A tyrosine on a loop, next to a proline, was the most distinctive residue of this site on a bacterial DUF465 domain-containing protein. Beyond the loop ran a helix bearing both hydrophobic and charged side chains.

Target sequence: MEQSATASLKEHLLATNDEYRELARQHQEFEARLSELTSLSYPTEEEILEESLLKKKKLLLKDKMEAIMSRYKRQVVGK

Starting minibinder, 84 residues: SLAALMRLSREIHRAPSPEAILRLVERLRREIEKVGDSEFGRALRELFRELAEAAEARDRARLDAVNKRIYDLLLREARRRLAQ

This is the structural model for those sequences.
């Protein structure tokens, strides 16, 4: 896939789009917590549940961010 | 239940003595008997046989290694069920 073009678009949106920036911040926060949870050798039932919920929330954030990218691409290409 | 299995495996990990381990292993055996005949259940019973052998031999290093394999199997199953 077009990694260089996609990375450039992400960088642009982080600089210029408040909604995208907030979603990216939340996504990074969930990634950090997931890294902590997945590093546990004997996680408790509560920690396993938290991990599952965060994976779902992170997926929803990714979907929202991709929707923003798609709208932007259509606006730029449509010109 | 899967929670009971995971709790017992954690207790075995923390157990302070061979006598405590033997009691916990017996409790784990009883919970495993409740698990149905499935790929998960068969894998769990295979590992349990190894655990019981290590406990009988009073081989703490082997017991800890096998118990970790049991916990990882239980954890994988818990994650699978929650992903639905």
């Amino acid at each position: 896939m077009e990694q260089s073009a996609t990375a450039s678009l992400k960088e642009h949106l982080l600089a210029t789009n408040d909604e995208y920036r907030e979603l990216a911040r939340q996504h990074q926060e969930f990634e950090a917590r997931l890294s902590e949870l997945t590093s546990l050798s004997y996680p408790t039932e509560e920690e396993i549940l938290e991990e599952s919920l965060l994976k779902k929330k992170k997926l929803l954030l990714k979907d929202k961010m991709e929707a923003i990218m798609s709208r932007y691409k259509r606006q730029v290409v449509g010109k | 239940s899967l929670a009971a299995l995971m709790r017992l495996s954690r207790e075995i990990h923390r157990a302070p003595s061979p006598e405590a381990i033997l009691r916990l292993v017996e409790r784990l055996r009883r919970e495993i008997e409740k698990v149905g005949d499935s790929e998960f259940g068969r894998a769990l019973r295979e590992l349990f046989r190894e655990l019981a052998e290590a406990a009988e031999a009073r081989d703490r290093a082997r017991l800890d290694a096998v118990n970790k394999r049991i916990y990882d199997l239980l954890l994988r199953e818990a994650r699978r069920r929650l992903a639905q």

Nothing here was measured: the structures and effects on binding were computed, and are at best plausible guesses.

Initially, the binder's first helix set M6 against target I48, and R10 and H13 against target Y42, with R10 also salt-bridging target E45. Its fourth helix laid K68, Y71, L75, R79 and L82 along the target from S41 to S52. Each mutant carried substitutions in the best binder so far, the incumbent, and was judged against it.

## Mutant 1

K to L at position 68, Y to I at 71 and L to I at 82 were predicted to diminish binding sharply. No reliable pose emerged to explain why, though the original side chains at 68 and 71 had both rested on target Y42. The starting design stayed.

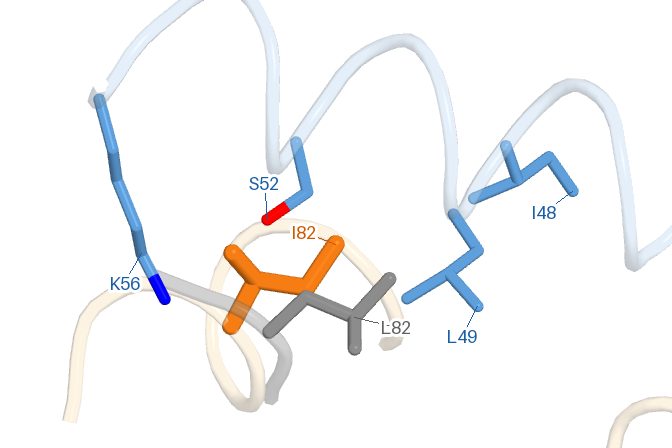
L to I at 82, overlaid on the earlier pose, with the old side chain gray, the new orange, and target I48, L49, S52 and K56 blue. Each close-up shows one of several predicted models, with close polar atoms joined by dashes; the description keeps to bonds found in a majority of the models.

## Mutant 2

S to L at position 9, R to Y at 10 and L to M at 82 diminished predicted binding. Methionine kept leucine's contacts. Tyrosine still touched target Y42 but, being uncharged, lost the salt bridge to E45, a likely cost.

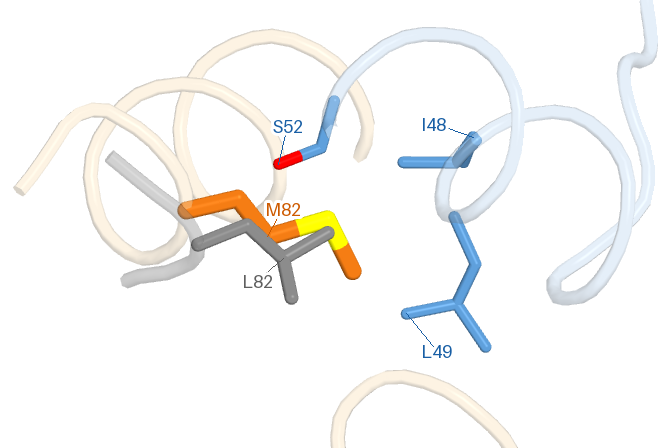
L to M at 82, beside target I48, L49 and S52.

## Mutant 3

A to T at position 20 and Y to F at 71 were predicted to boost binding, and both were carried forward. Binder T20 made no lasting target contact. F71 still lay against target Y42 and P43, while the hydrogen bond to the P43 backbone passed from binder Y71 to R10. Removing the hydroxyl may have freed that backbone for arginine.

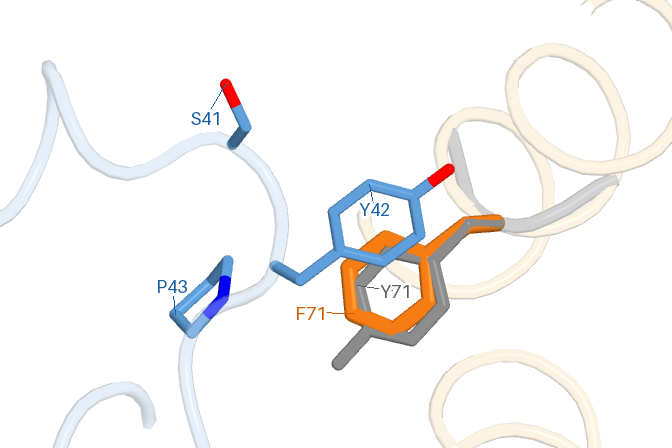
Y to F at 71, beside target S41, Y42 and P43.

## Mutant 4

With R to K at position 10 and L to A at 75, binding was predicted to diminish. Lysine hydrogen-bonded to the target's Y42 backbone but lost arginine's links to P43 and E45. Alanine only grazed target I48, where leucine had covered both it and P43. Either loss could have mattered.

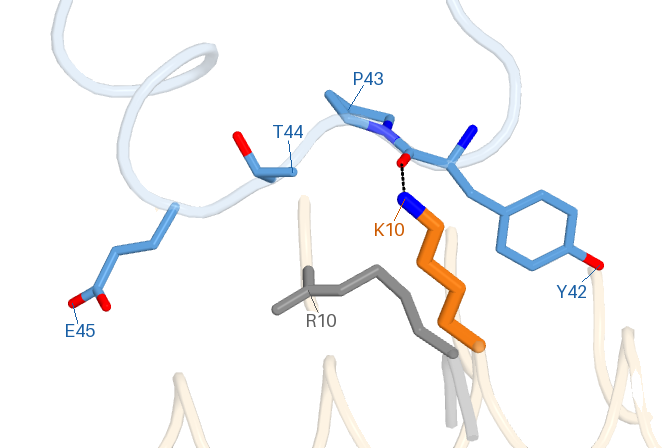
R to K at 10, with target Y42 through E45.

## Mutant 5

R to N at position 7 and F to W at 71 greatly diminished modelled binding. Asparagine gave up a salt bridge to target E45. Tryptophan added a hydrogen bond to the target's S41 backbone, yet binder M6 came off target I48 and binder R10 off target Y42. The larger ring perhaps displaced the first helix.

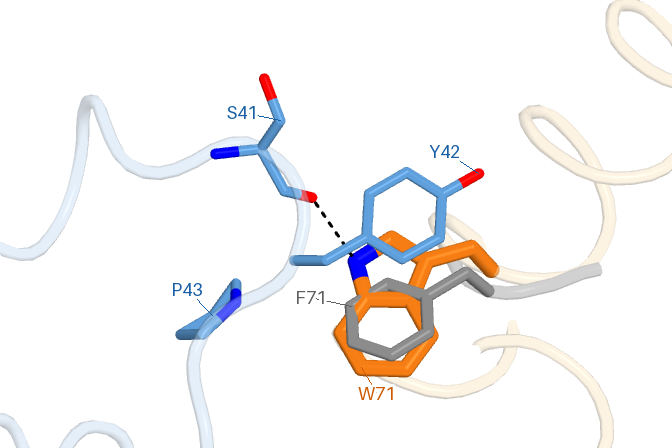
F to W at 71, near target S41, Y42 and P43.

## Mutant 6

H to W at position 13, N to I at 67 and K to H at 68 were expected to diminish binding severely. All three original residues had bordered target Y42, so crowding there was conceivable, but the modelled complex was too uncertain to tell.

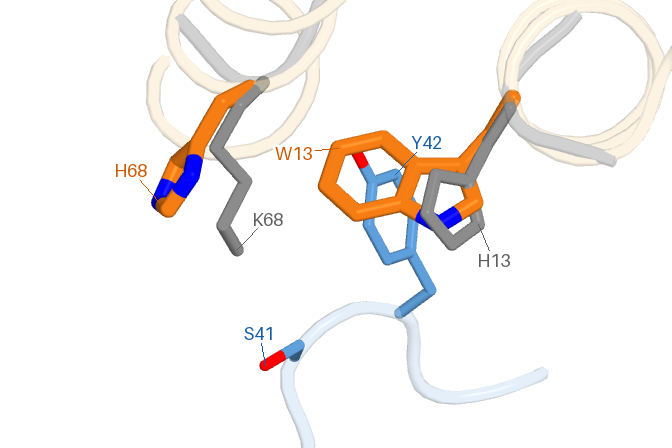
K to H at 68 and H to W at 13, overlaid on the earlier pose by target S41 and Y42.

## Mutant 7

L to M at position 5, M to K at 6 and F to I at 48 boosted predicted binding, and this mutant became the incumbent. Binder K6 kept methionine's contact with target I48 and added a salt bridge to E45, as binder R7 lost its own. Lysine's long hydrocarbon stem and charged tip seemed to suit these neighbours. Binder positions 5 and 48 had no persistent target contact, but may have contributed through the fold.

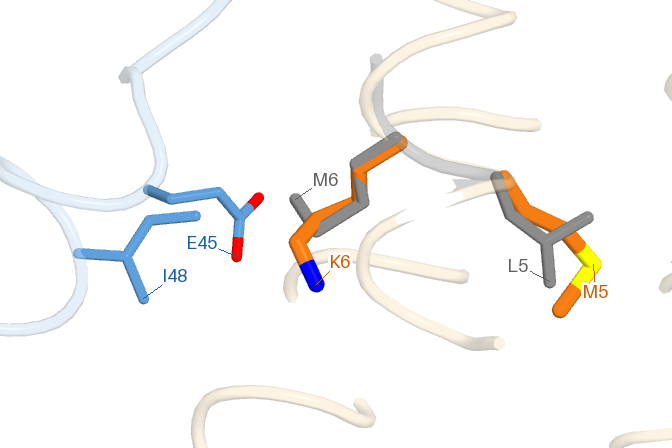
M to K at 6 and L to M at 5, with target E45 and I48.

## Mutant 8

R to V at position 10, F to M at 71 and D to E at 72 were predicted to diminish binding steeply. The binder could not be placed reliably. Valine's side chain could not have reproduced arginine's bonds to target P43 and E45, one possible cause.

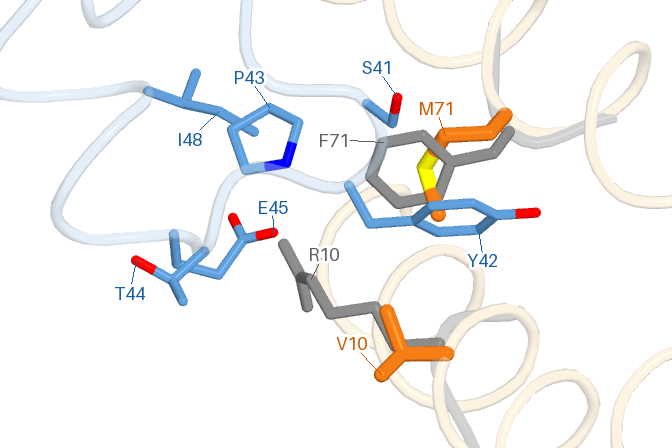
R to V at 10 and F to M at 71, overlaid on the earlier pose near target Y42, P43 and E45.

## Mutant 9

After K to V at position 6, K to M at 68 and L to T at 82, computed binding diminished greatly, leaving the pose unresolved. The lysines had bonded to target E45 and the S41 backbone, polar roles that their hydrophobic replacements presumably could not fill.

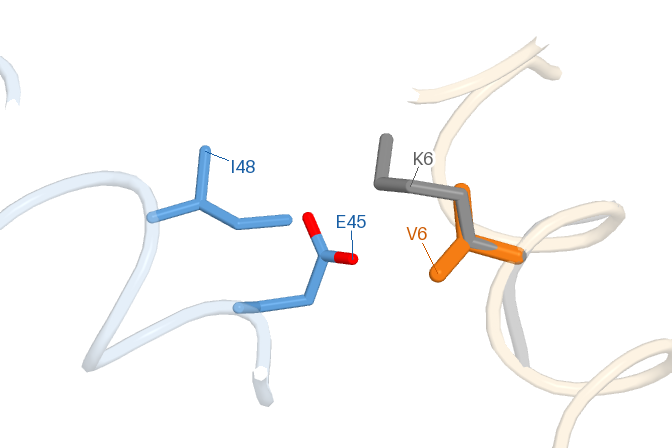
K to V at 6, overlaid on the earlier pose beside target E45 and I48.

## Mutant 10

R to V at position 10 with H to T at 13 sharply diminished predicted binding. No trustworthy pose resulted. Both replacements were short and branched, plausibly unable to reach target E45 and Y42 as arginine and histidine had.

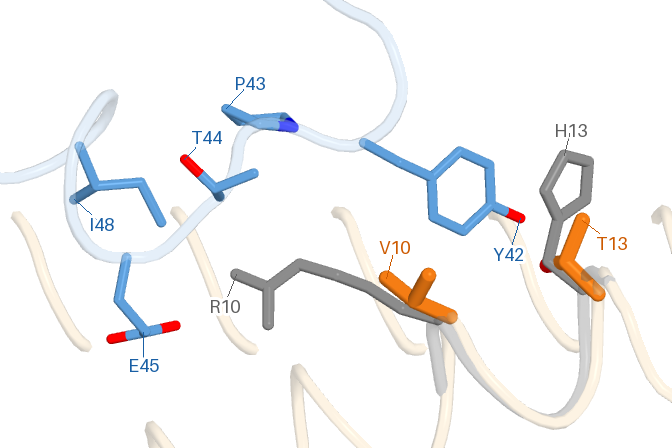
R to V at 10 and H to T at 13, overlaid on the earlier pose near target Y42 through E45.

## Mutant 11

A to F at position 3, D to Y at 64 and F to L at 71 were predicted to diminish binding heavily. Without a dependable pose, added bulk near target E45 or Y42 could not be separated from losing the ring against Y42 and P43.

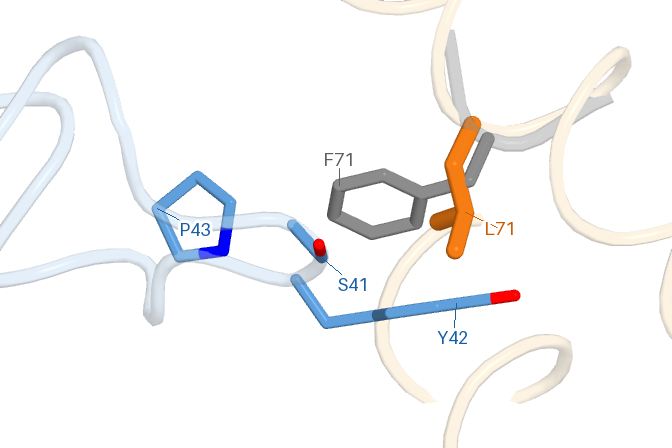
F to L at 71, overlaid on the earlier pose by target S41, Y42 and P43.

## Mutant 12

L to I at position 75 and L to E at 82 strongly diminished expected binding. Isoleucine held target I48 but lost P43, and glutamate merely brushed target S52 and K56. Binder K6 also left target I48. New hydrogen bonds to target Y42 apparently could not offset the looser packing.

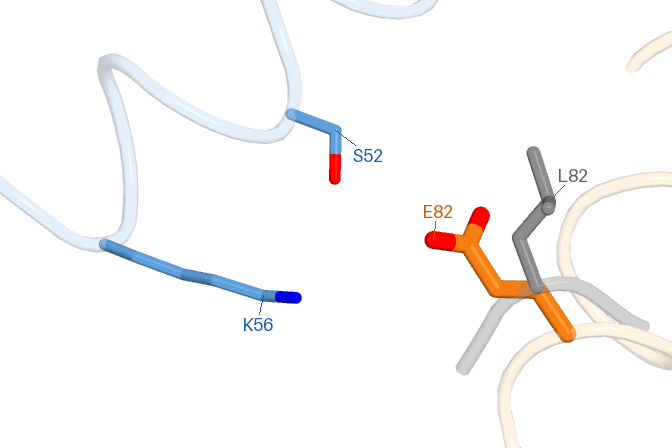
L to E at 82 near target S52 and K56, with the old binder overlaid on the new pose.

## Mutant 13

A to N at position 3, K to M at 6 and L to T at 82 were predicted to diminish binding. Asparagine still touched target E45, but binder positions 6 and 10 lost their salt bridges to it, perhaps outweighing the one R7 regained. Threonine traded packing against target S52 for a backbone hydrogen bond.

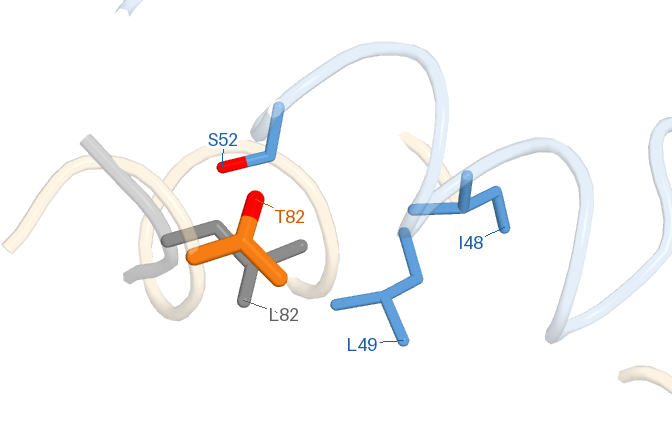
L to T at 82, beside target I48, L49 and S52.

## Mutant 14

L to Q at position 22, R to E at 27 and E to R at 56 left predicted binding essentially unchanged. These positions, on the binder's second and third helices, had no stable target contact before or after. The incumbent stayed.

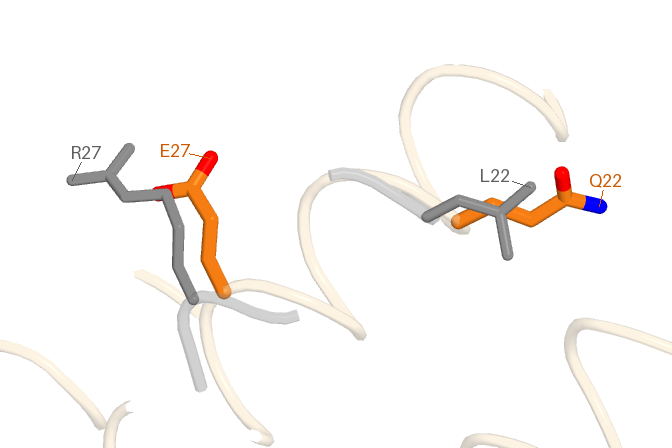
L to Q at 22 and R to E at 27, with no target residue close enough to draw.

## Mutant 15

With L to M at position 75 and L to Y at 82, binding was predicted to diminish greatly. The leucines had fitted against target P43, I48 and S52. Their replacements may have fitted poorly, but the pose was too doubtful to say.

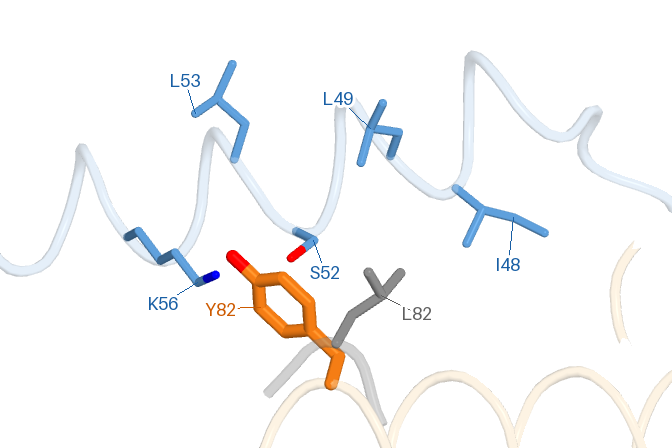
L to Y at 82, overlaid on the earlier pose near target L49, S52 and K56.

## Mutant 16

K to L at position 6, H to F at 13 and F to E at 71 severely diminished modelled binding, with no convincing pose. Losing the salt bridge to target E45 and putting a charge against target Y42 and P43 were both plausible causes.

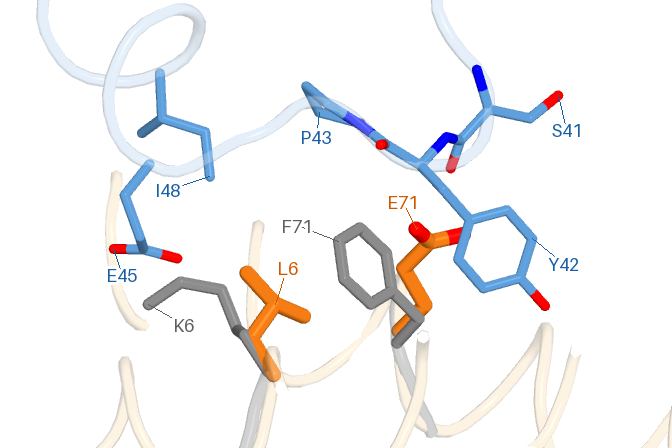
K to L at 6 and F to E at 71, overlaid on the earlier pose by target Y42, P43, E45 and I48.

## Mutant 17

K to A at position 68 and R to K at 79 were expected to diminish binding. Binder K79 kept the salt bridge to target E51 and avoided arginine's closeness to the like-charged K55. Alanine seemed the likelier cause, since it lost target S41 and scarcely reached Y42.

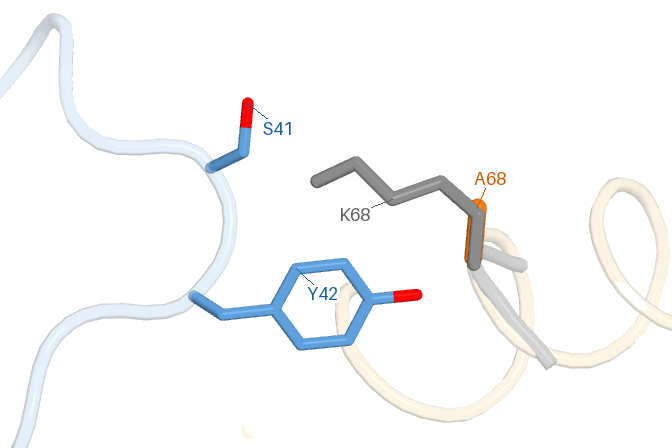
K to A at 68, beside target S41 and Y42.

## Mutant 18

K to Y at position 68 and R to T at 79 diminished predicted binding by a wide margin. The pose was uncertain, though removing the side chains that had engaged target S41 and E51 may have loosened the binder's fourth helix.

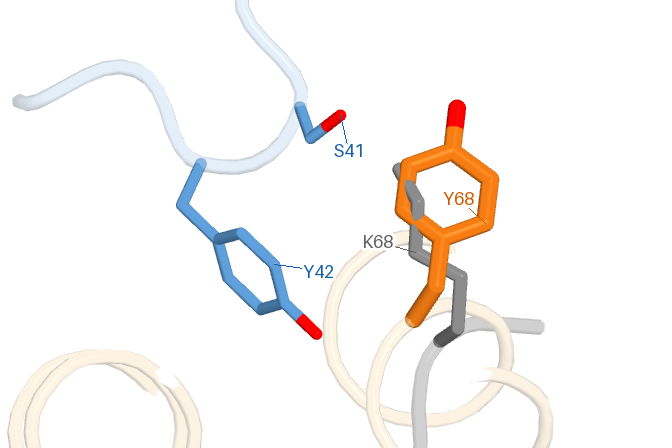
K to Y at 68, overlaid on the earlier pose near target S41 and Y42.

## The final design and the target's preferences

Mutant 7 was the best overall, with a large predicted boost in binding over the start. It carried M5, K6, T20, I48 and F71.

Final sequence: SLAAMKRLSREIHRAPSPETILRLVERLRREIEKVGDSEFGRALRELIRELAEAAEARDRARLDAVNKRIFDLLLREARRRLAQ

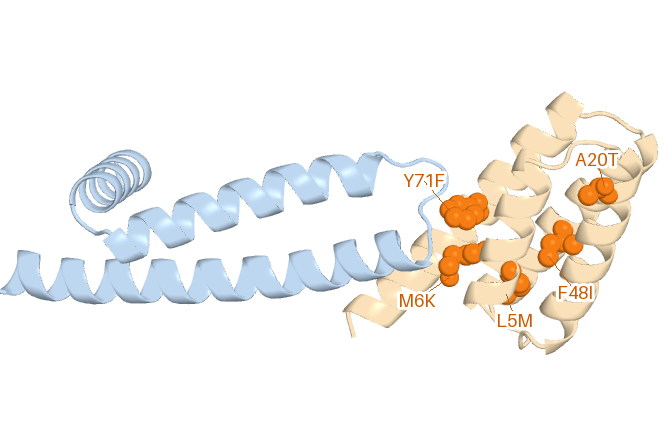
The final complex, with the target pale blue, the binder pale orange and side chains differing from the start as orange spheres.

The predictions favored surrounding target Y42 with binder H13, K68 and F71, with the lysine also reaching the target's S41 backbone. Target E45 was best met by long, positive side chains: binder K6, which also covered target I48, and R10, which also bonded to the target's P43 backbone. Along the target helix, the favored binder residues were leucines at 75 and 82 and a positive charge at 79, facing target E51.

The predictions argued against replacing binder R10, K68 or either leucine, and against tryptophan, aliphatic or acidic side chains at 71. Because every mutant combined substitutions, each of these preferences remained an inference.